Q: The target is an Asp23/Gls24 family envelope stress response protein from Lachnospiraceae: MAEDRKSFVIKESENGGVNITDEVVAIIAGLAATEVEGVSSLAGNLTNEVISKAGMNKLSKGVKIITEEENKVAVRLGVNISYGYEIPKICQQVQDKVKNAIENMVGLEVISVDIKIASVAVAGE

The starting design is a 71-residue minibinder: NNPNEPTAAIRLINKDGVVRRFRVRNEREALRAVREVGAREFFVEVPGGPIIEFETAEAFLLYVRQWARKQ

Computed backbone of the complex, before any changes:
Amino acid sequence: MAEDRKSFVIKESENGGVNITDEVVAIIAGLAATEVEGVSSLAGNLTNEVISKAGMNKLSKGVKIITEEENKVAVRLGVNISYGYEIPKICQQVQDKVKNAIENMVGLEVISVDIKIASVAVAGE
Amino acid sequence: NNPNEPTAAIRLINKDGVVRRFRVRNEREALRAVREVGAREFFVEVPGGPIIEFETAEAFLLYVRQWARKQ
């Protein structure tokens, strides 16, 4: 069963509009999350994710964007963490980076960033 | 129990959605709680910090072990 994609209007001005899909927002969130030292990769299916784009959307894999209200979103992330990092600190850094990236690049308000630890990686990188 | 010994606040949820909260001193106590609850969902509630979910008991228990070693 294919589910309709959600999109957000990024209004530029005058005589046209710009739309962005929740998939692109998820990619932005994934990019921000993986910039945090200690996050080895995004992980897992976060419920109800029926279709991910093959091969192109590894950065959106494990990211779910939930529309709460007009221009407000909640983000759910699954992450793999490298062993030896302080998990609460990494989670705070991920929350901050993801919120800032979405709000600055897309203009949506991020009301929450919920993090699920899928695994703690043992080996190097 | 020594009331001054550091504890981690955890939240465990079983297959029926019943929530149980514990304060544990180490991985062994966390494992006992997991088994007692029959837990399927695993959370750590960091004081003044994030609530962190773990997808597996293994990841959750490893976190508690790492946390306890730092105390």

Where do they meet?

A: The binder's fourth strand pairs with a target strand through backbone hydrogen bonds to Ile115 and Ile117, and binder Glu53 forms a salt bridge with target Lys116. Alongside, binder Ile52 and Tyr63 rest against Ile87 and Pro88 on a target helix. All structures and outcomes here are computed predictions, not laboratory measurements.

Q: True or false: Glu53Asp, Glu55Ile and Gln66Val together would boost affinity.

A: False; predicted affinity goes down, and the starting design remains the running best. In that design, Glu53 and Glu55 lie against target Lys116, while Gln66 hydrogen-bonds to the backbone of target Tyr85. The variant cannot be placed reliably on the target, so its contacts are unknown and no single substitution can be blamed.

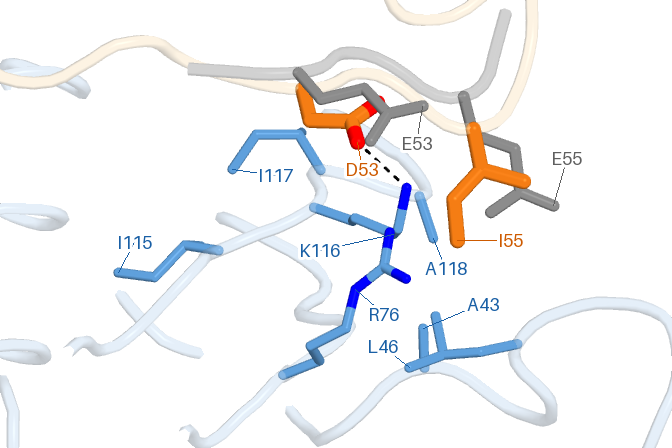
Glu55Ile and Glu53Asp are shown with old side chains in gray, new ones in orange, and target residues, including Lys116 and Ile117, in blue. Here and below, any dashes link polar atoms that lie close in one sampled model; the discussion ignores those that don't recur across predictions.

Q: Would the Ala59Leu variant outcompete the running best?

A: Yes, by a wide predicted margin, and it becomes the running best. Ala59, on the binder's second helix, only grazes target Ile117 and Ala118. Leucine reaches target Ala118, Ser119 and Val120, although binder Leu62 loses touch with Val120. The larger hydrophobic side chain probably fills space that alanine leaves empty.

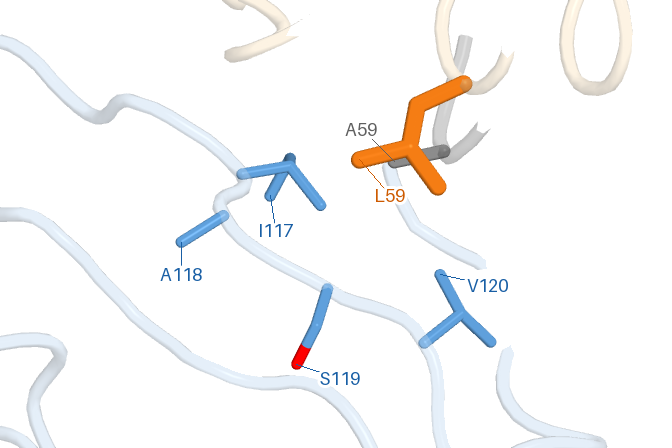
Ala59Leu is shown beside target Ile117, Ala118, Ser119 and Val120.

Q: What does adding Val46Tyr, Ile52Val and Glu55Met do to affinity?

A: It raises predicted affinity, and all three carry forward. The binder shifts, with positions 46, 50 and 52 letting go of target Pro88, while Val52 still meets target Cys91 and Ile117. Met55, in the loop after the fourth strand, stays against target Lys116 and Ala118 but lacks glutamate's salt bridge. Binder Ile51 gains hydrogen bonds to target Asp114 and Ile115. This longer strand pairing may explain the gain, though the variant alone cannot apportion credit.

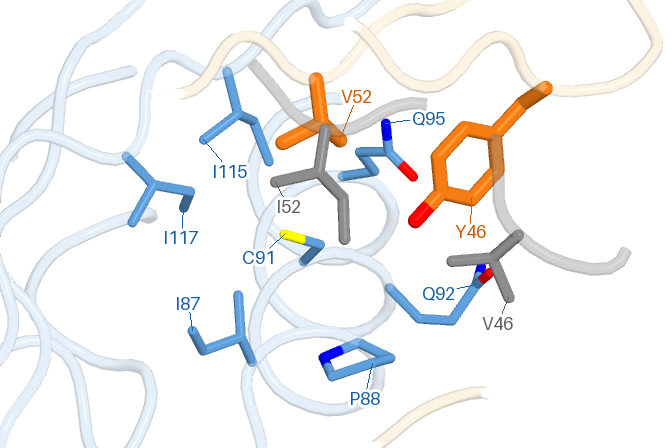
Ile52Val and Val46Tyr are shown with target residues including Pro88, Cys91, Gln95 and Ile117.

Q: Does Glu53Leu strengthen the binder's hold?

A: No, predicted binding gets much weaker. Leucine keeps the backbone hydrogen bonds and still touches target Lys116, but cannot form the salt bridge. With no other contact changing, that charge pairing appears to matter greatly.

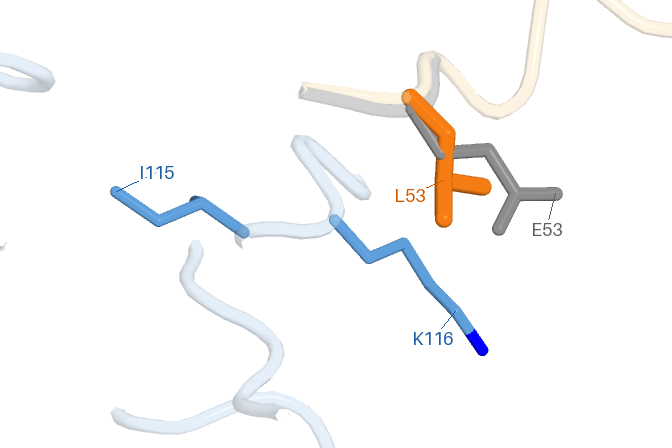
Glu53Leu is shown next to target Ile115 and Lys116.

Q: Where does Gln66Met belong: stronger binder, weaker binder or no change?

A: Much weaker binder, by prediction. Gln66, on the second helix, lies against target Glu86 and Pro88 and hydrogen-bonds to the backbone of Ile87. Methionine merely brushes target Tyr83, the binder shifts, and its Ile51 loses the hydrogen bonds to the target strand. The glutamine amide probably helps fix the binder's orientation.

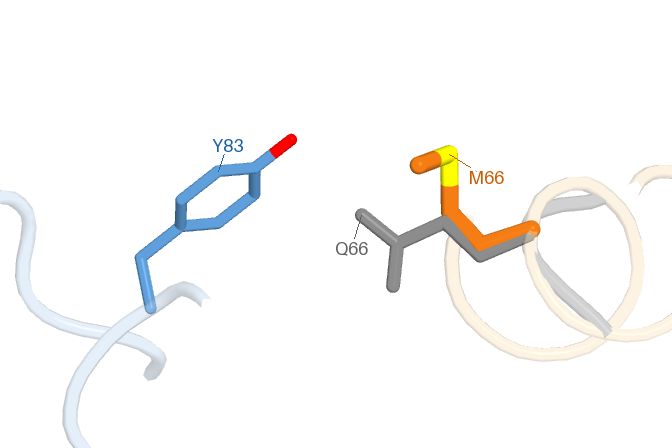
Gln66Met is shown near target Tyr83, with the old binder laid onto the new pose.

Q: Suppose Val52Leu, Phe54Leu and Lys70Arg go in together. What happens to binding?

A: Predicted binding decreases sharply. Leu52 adds contact with target Ile115, and Leu54 meets target Ile117 as phenylalanine does. Arg70 keeps the salt bridge to target Glu86 and also reaches Pro88 and Lys89. Binder Ile51 stops resting against target Asp114, but the contacts do not readily explain so large a drop.

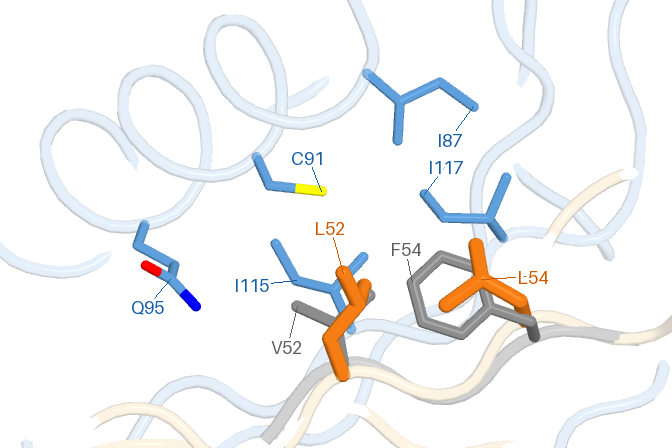
Val52Leu and Phe54Leu are shown with target Ile87, Cys91, Gln95, Ile115 and Ile117.

Q: True or false: Pro50His would boost affinity.

A: False; computed affinity stays about level, so proline is kept. Pro50, on the fourth strand, only skims target Gln95 and Ser112 through Asp114. Histidine settles against Gln95 and hydrogen-bonds to it. That bond may do little more than replace bonds to water.

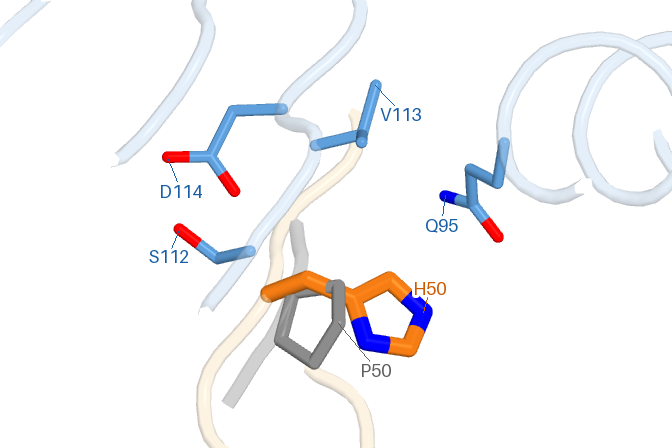
Pro50His is shown near target Gln95, Ser112, Val113 and Asp114.

Q: Would a variant with Ile51His, Met55Ile and Tyr63Arg outcompete the running best?

A: No, it is expected to lose heavily. In the running best, Ile51 and Met55 hold opposite ends of the strand pairing, and Tyr63 covers target Ile87 and Pro88. The variant has no dependable bound arrangement. A charged arginine may suit that nonpolar patch poorly, but the other substitutions could also contribute.

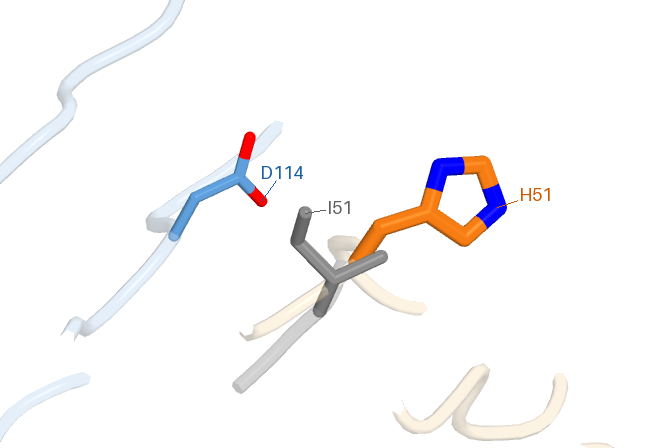
Ile51His is shown beside target Asp114, with the variant laid onto the earlier design's pose.

Q: What do Ile51Val, Leu59Phe and Tyr63Arg do to affinity?

A: They greatly reduce predicted affinity, and the binder's placement is again uncertain. Leu59 normally fits against target Ile117, Ser119 and Val120, where phenylalanine could be too bulky. Sharing Tyr63Arg with the previous variant makes that substitution a suspect, without isolating it.

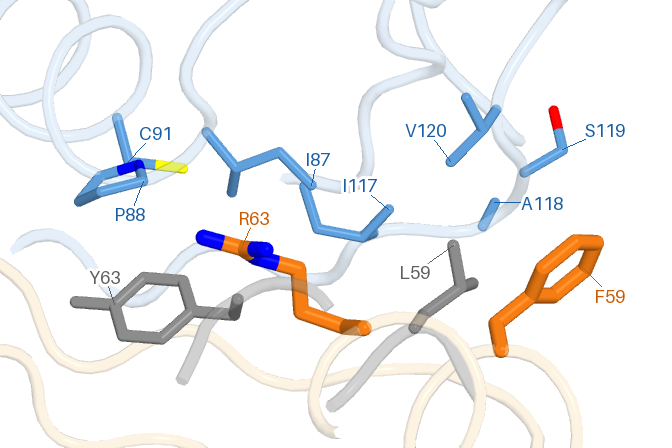
Leu59Phe and Tyr63Arg are shown with target residues including Ile87, Pro88, Ile117 and Val120.

Q: Does Tyr63Leu alone strengthen the hold?

A: No, modelled binding gets far weaker. Leucine at this helix position keeps contact with target Ile87 but loses Pro88. The binder shifts, bringing its Tyr46 and Pro50 onto Pro88 and breaking its Ile51 hydrogen bonds. Hydrophobicity alone seems insufficient; tyrosine's broad ring probably serves by spanning both target residues.

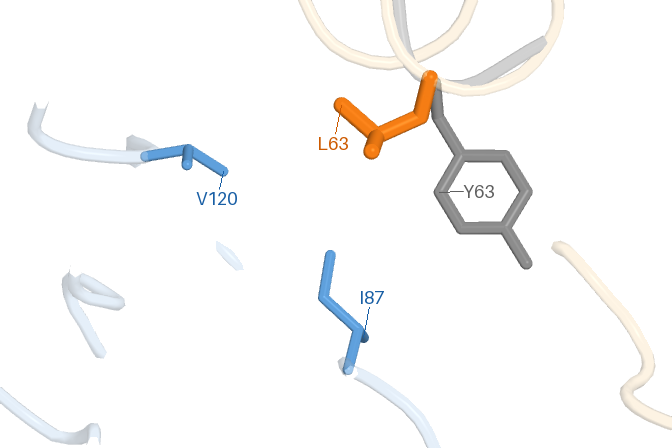
Tyr63Leu is shown with target Ile87 and Val120, with the old binder laid onto the new pose.

Q: Sort Met55Glu into a bin: stronger, weaker or unchanged.

A: Far weaker, in the prediction. Restoring glutamate keeps the position's contacts and adds a salt bridge to target Lys116, yet binder Ile51 loses target Asp114 and binder Gln66 loses target Glu86. Partly burying a charge may cost more than the bridge repays. This reversal suggests that Met55 contributes to the gain seen when it arrives with Tyr46 and Val52.

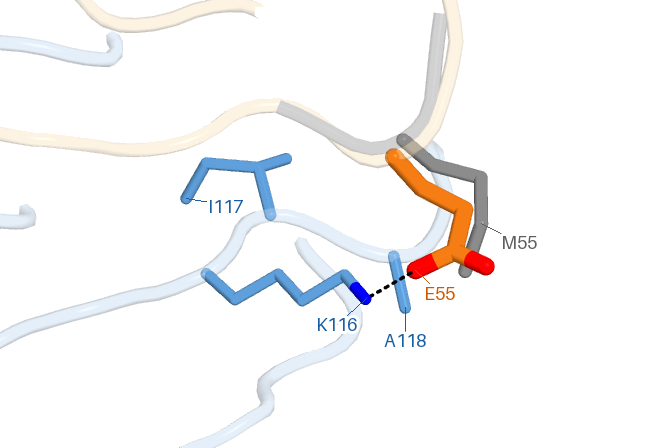
Met55Glu is shown beside target Lys116, Ile117 and Ala118.

Q: If Pro50Asn, Ile51Arg and Val52Ile are introduced, what happens to binding?

A: Predicted binding stays roughly put, and the running best is unchanged. Asn50 gains contact with target Gln95 and a hydrogen bond to the backbone of Val113, while Arg51 and Ile52 keep their predecessors' contacts. Position 51 hydrogen-bonds through its backbone, which may be why such a different side chain is tolerated here.

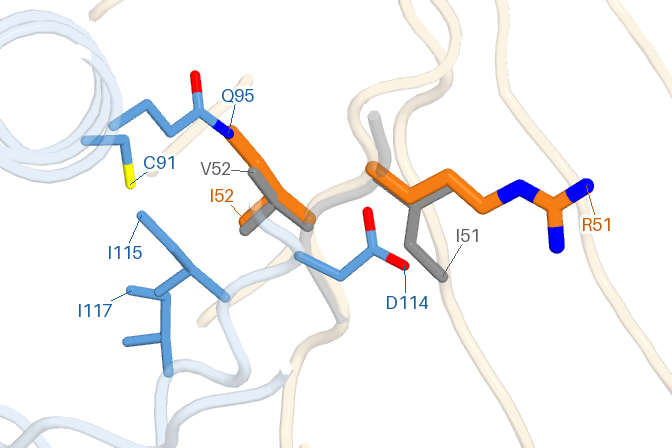
Ile51Arg and Val52Ile are shown with target Cys91, Gln95, Asp114, Ile115 and Ile117.

Q: True or false: Ile51Glu, Tyr63Ile and Gln66Tyr would boost affinity.

A: False; predicted affinity falls steeply. The binder shifts, Glu51 and Tyr66 make no lasting contact, and Ile63 touches target Ile87 but misses Pro88. Target Asp114 might repel Glu51, although the single substitutions at 63 and 66 suggest that losing either original side chain could be enough.

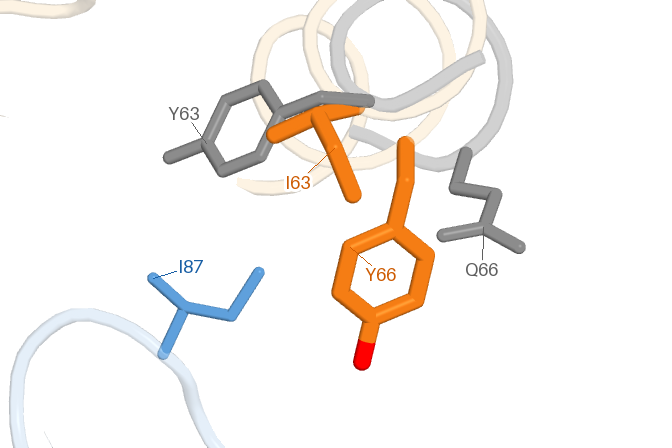
Gln66Tyr and Tyr63Ile are shown near target Ile87, with the old binder laid onto the new pose.

Q: Would the Phe54Trp variant outcompete the running best?

A: No, it is predicted to lose by a long way. Phe54, on the pairing strand, sits against target Ile117, whereas tryptophan yields no trustworthy model of the complex. The larger ring plausibly crowds the interface, though there are no contacts to confirm that.

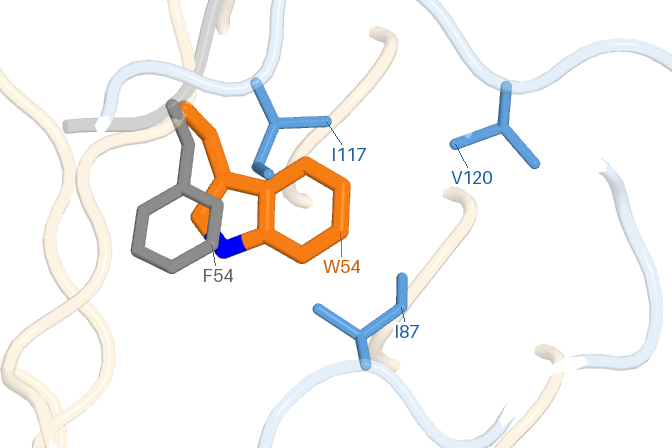
Phe54Trp is shown with target Ile87, Ile117 and Val120.

Q: What do Glu53Asp, Met55Tyr and Gln66Met do to affinity?

A: They reduce computed affinity severely, leaving the binding arrangement unresolved. Gln66Met, which removes the amide that bonds to target Ile87, is already unfavorable alone. The shorter Asp53 may also reach target Lys116 poorly, but its effect and that of Tyr55 cannot be separated out.

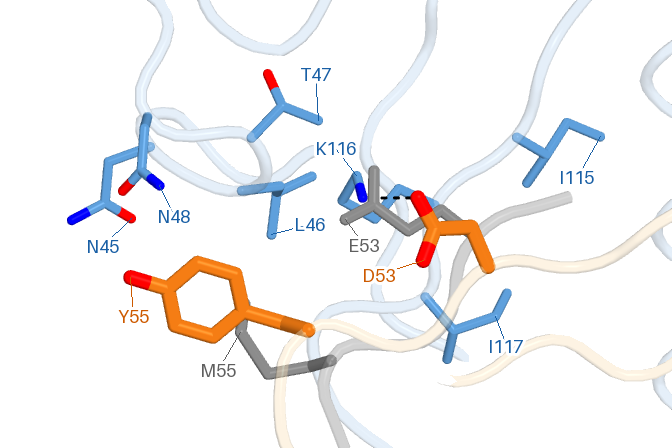
Met55Tyr and Glu53Asp are shown with target residues including Leu46, Ile115, Lys116 and Ile117.

Q: Do Val52Ile, Phe60Leu and Lys70Leu strengthen the hold?

A: No, predicted binding stays roughly where it is, and they are not kept. Ile52 adds contact with target Ile115, binder Ile51 eases away from target Asp114, and position 60 stays outside the interface. Leu70 trades the salt bridge with target Glu86 for contact with Pro88 and Lys89. These effects may be small or may cancel.

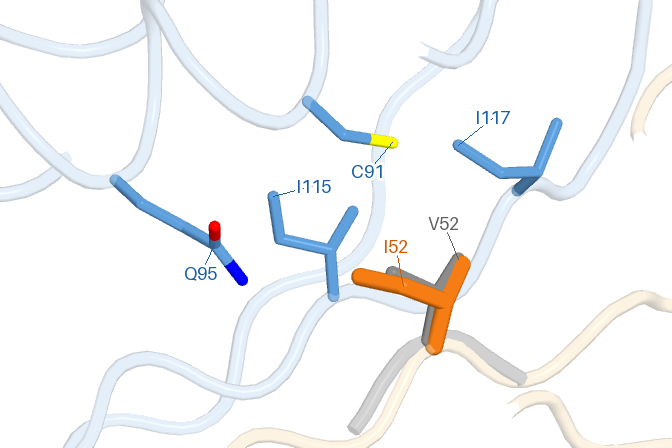
Val52Ile is shown beside target Cys91, Gln95, Ile115 and Ile117.

Q: Which design comes out best overall?

A: The one with Val46Tyr, Ile52Val, Glu55Met and Ala59Leu, which has a confidently modelled interface and is predicted to bind far better than the start: NNPNEPTAAIRLINKDGVVRRFRVRNEREALRAVREVGAREFFVEYPGGPIVEFMTAELFLLYVRQWARKQ

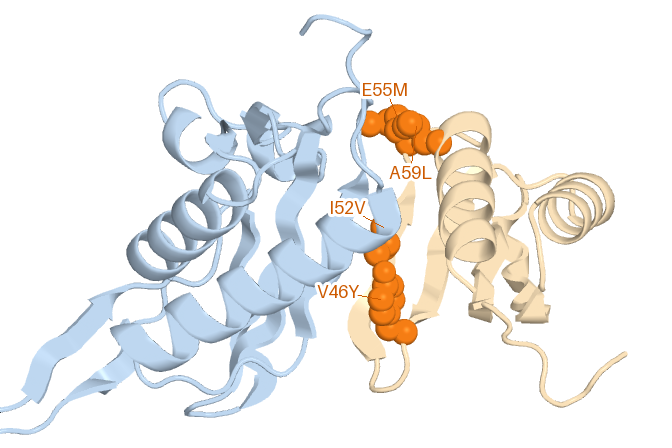
The final complex is shown with the target in pale blue, the binder in pale orange, and side chains that differ from the start as orange spheres.

Q: What does this target want from a binder?

A: The predictions favor backbone pairing from binder positions 51 to 55 along target Asp114 to Ile117. They favor glutamate at 53 to pair with target Lys116, phenylalanine at 54 against Ile117, methionine over glutamate at 55, and leucine over alanine at 59 to reach the target loop at Ser119 and Val120. Against the target helix, they favor tyrosine's ring at 63 and glutamine's hydrogen-bonding amide at 66.

Binder positions 50, 51 and 70 tolerate some variation, and 52 appears to accept valine or isoleucine. The substitutions to avoid are those that remove the charge at 53, enlarge the ring at 54, put an acid at 55, or give up the ring at 63 or the amide at 66. An added hydrogen bond or salt bridge does not by itself improve predicted binding.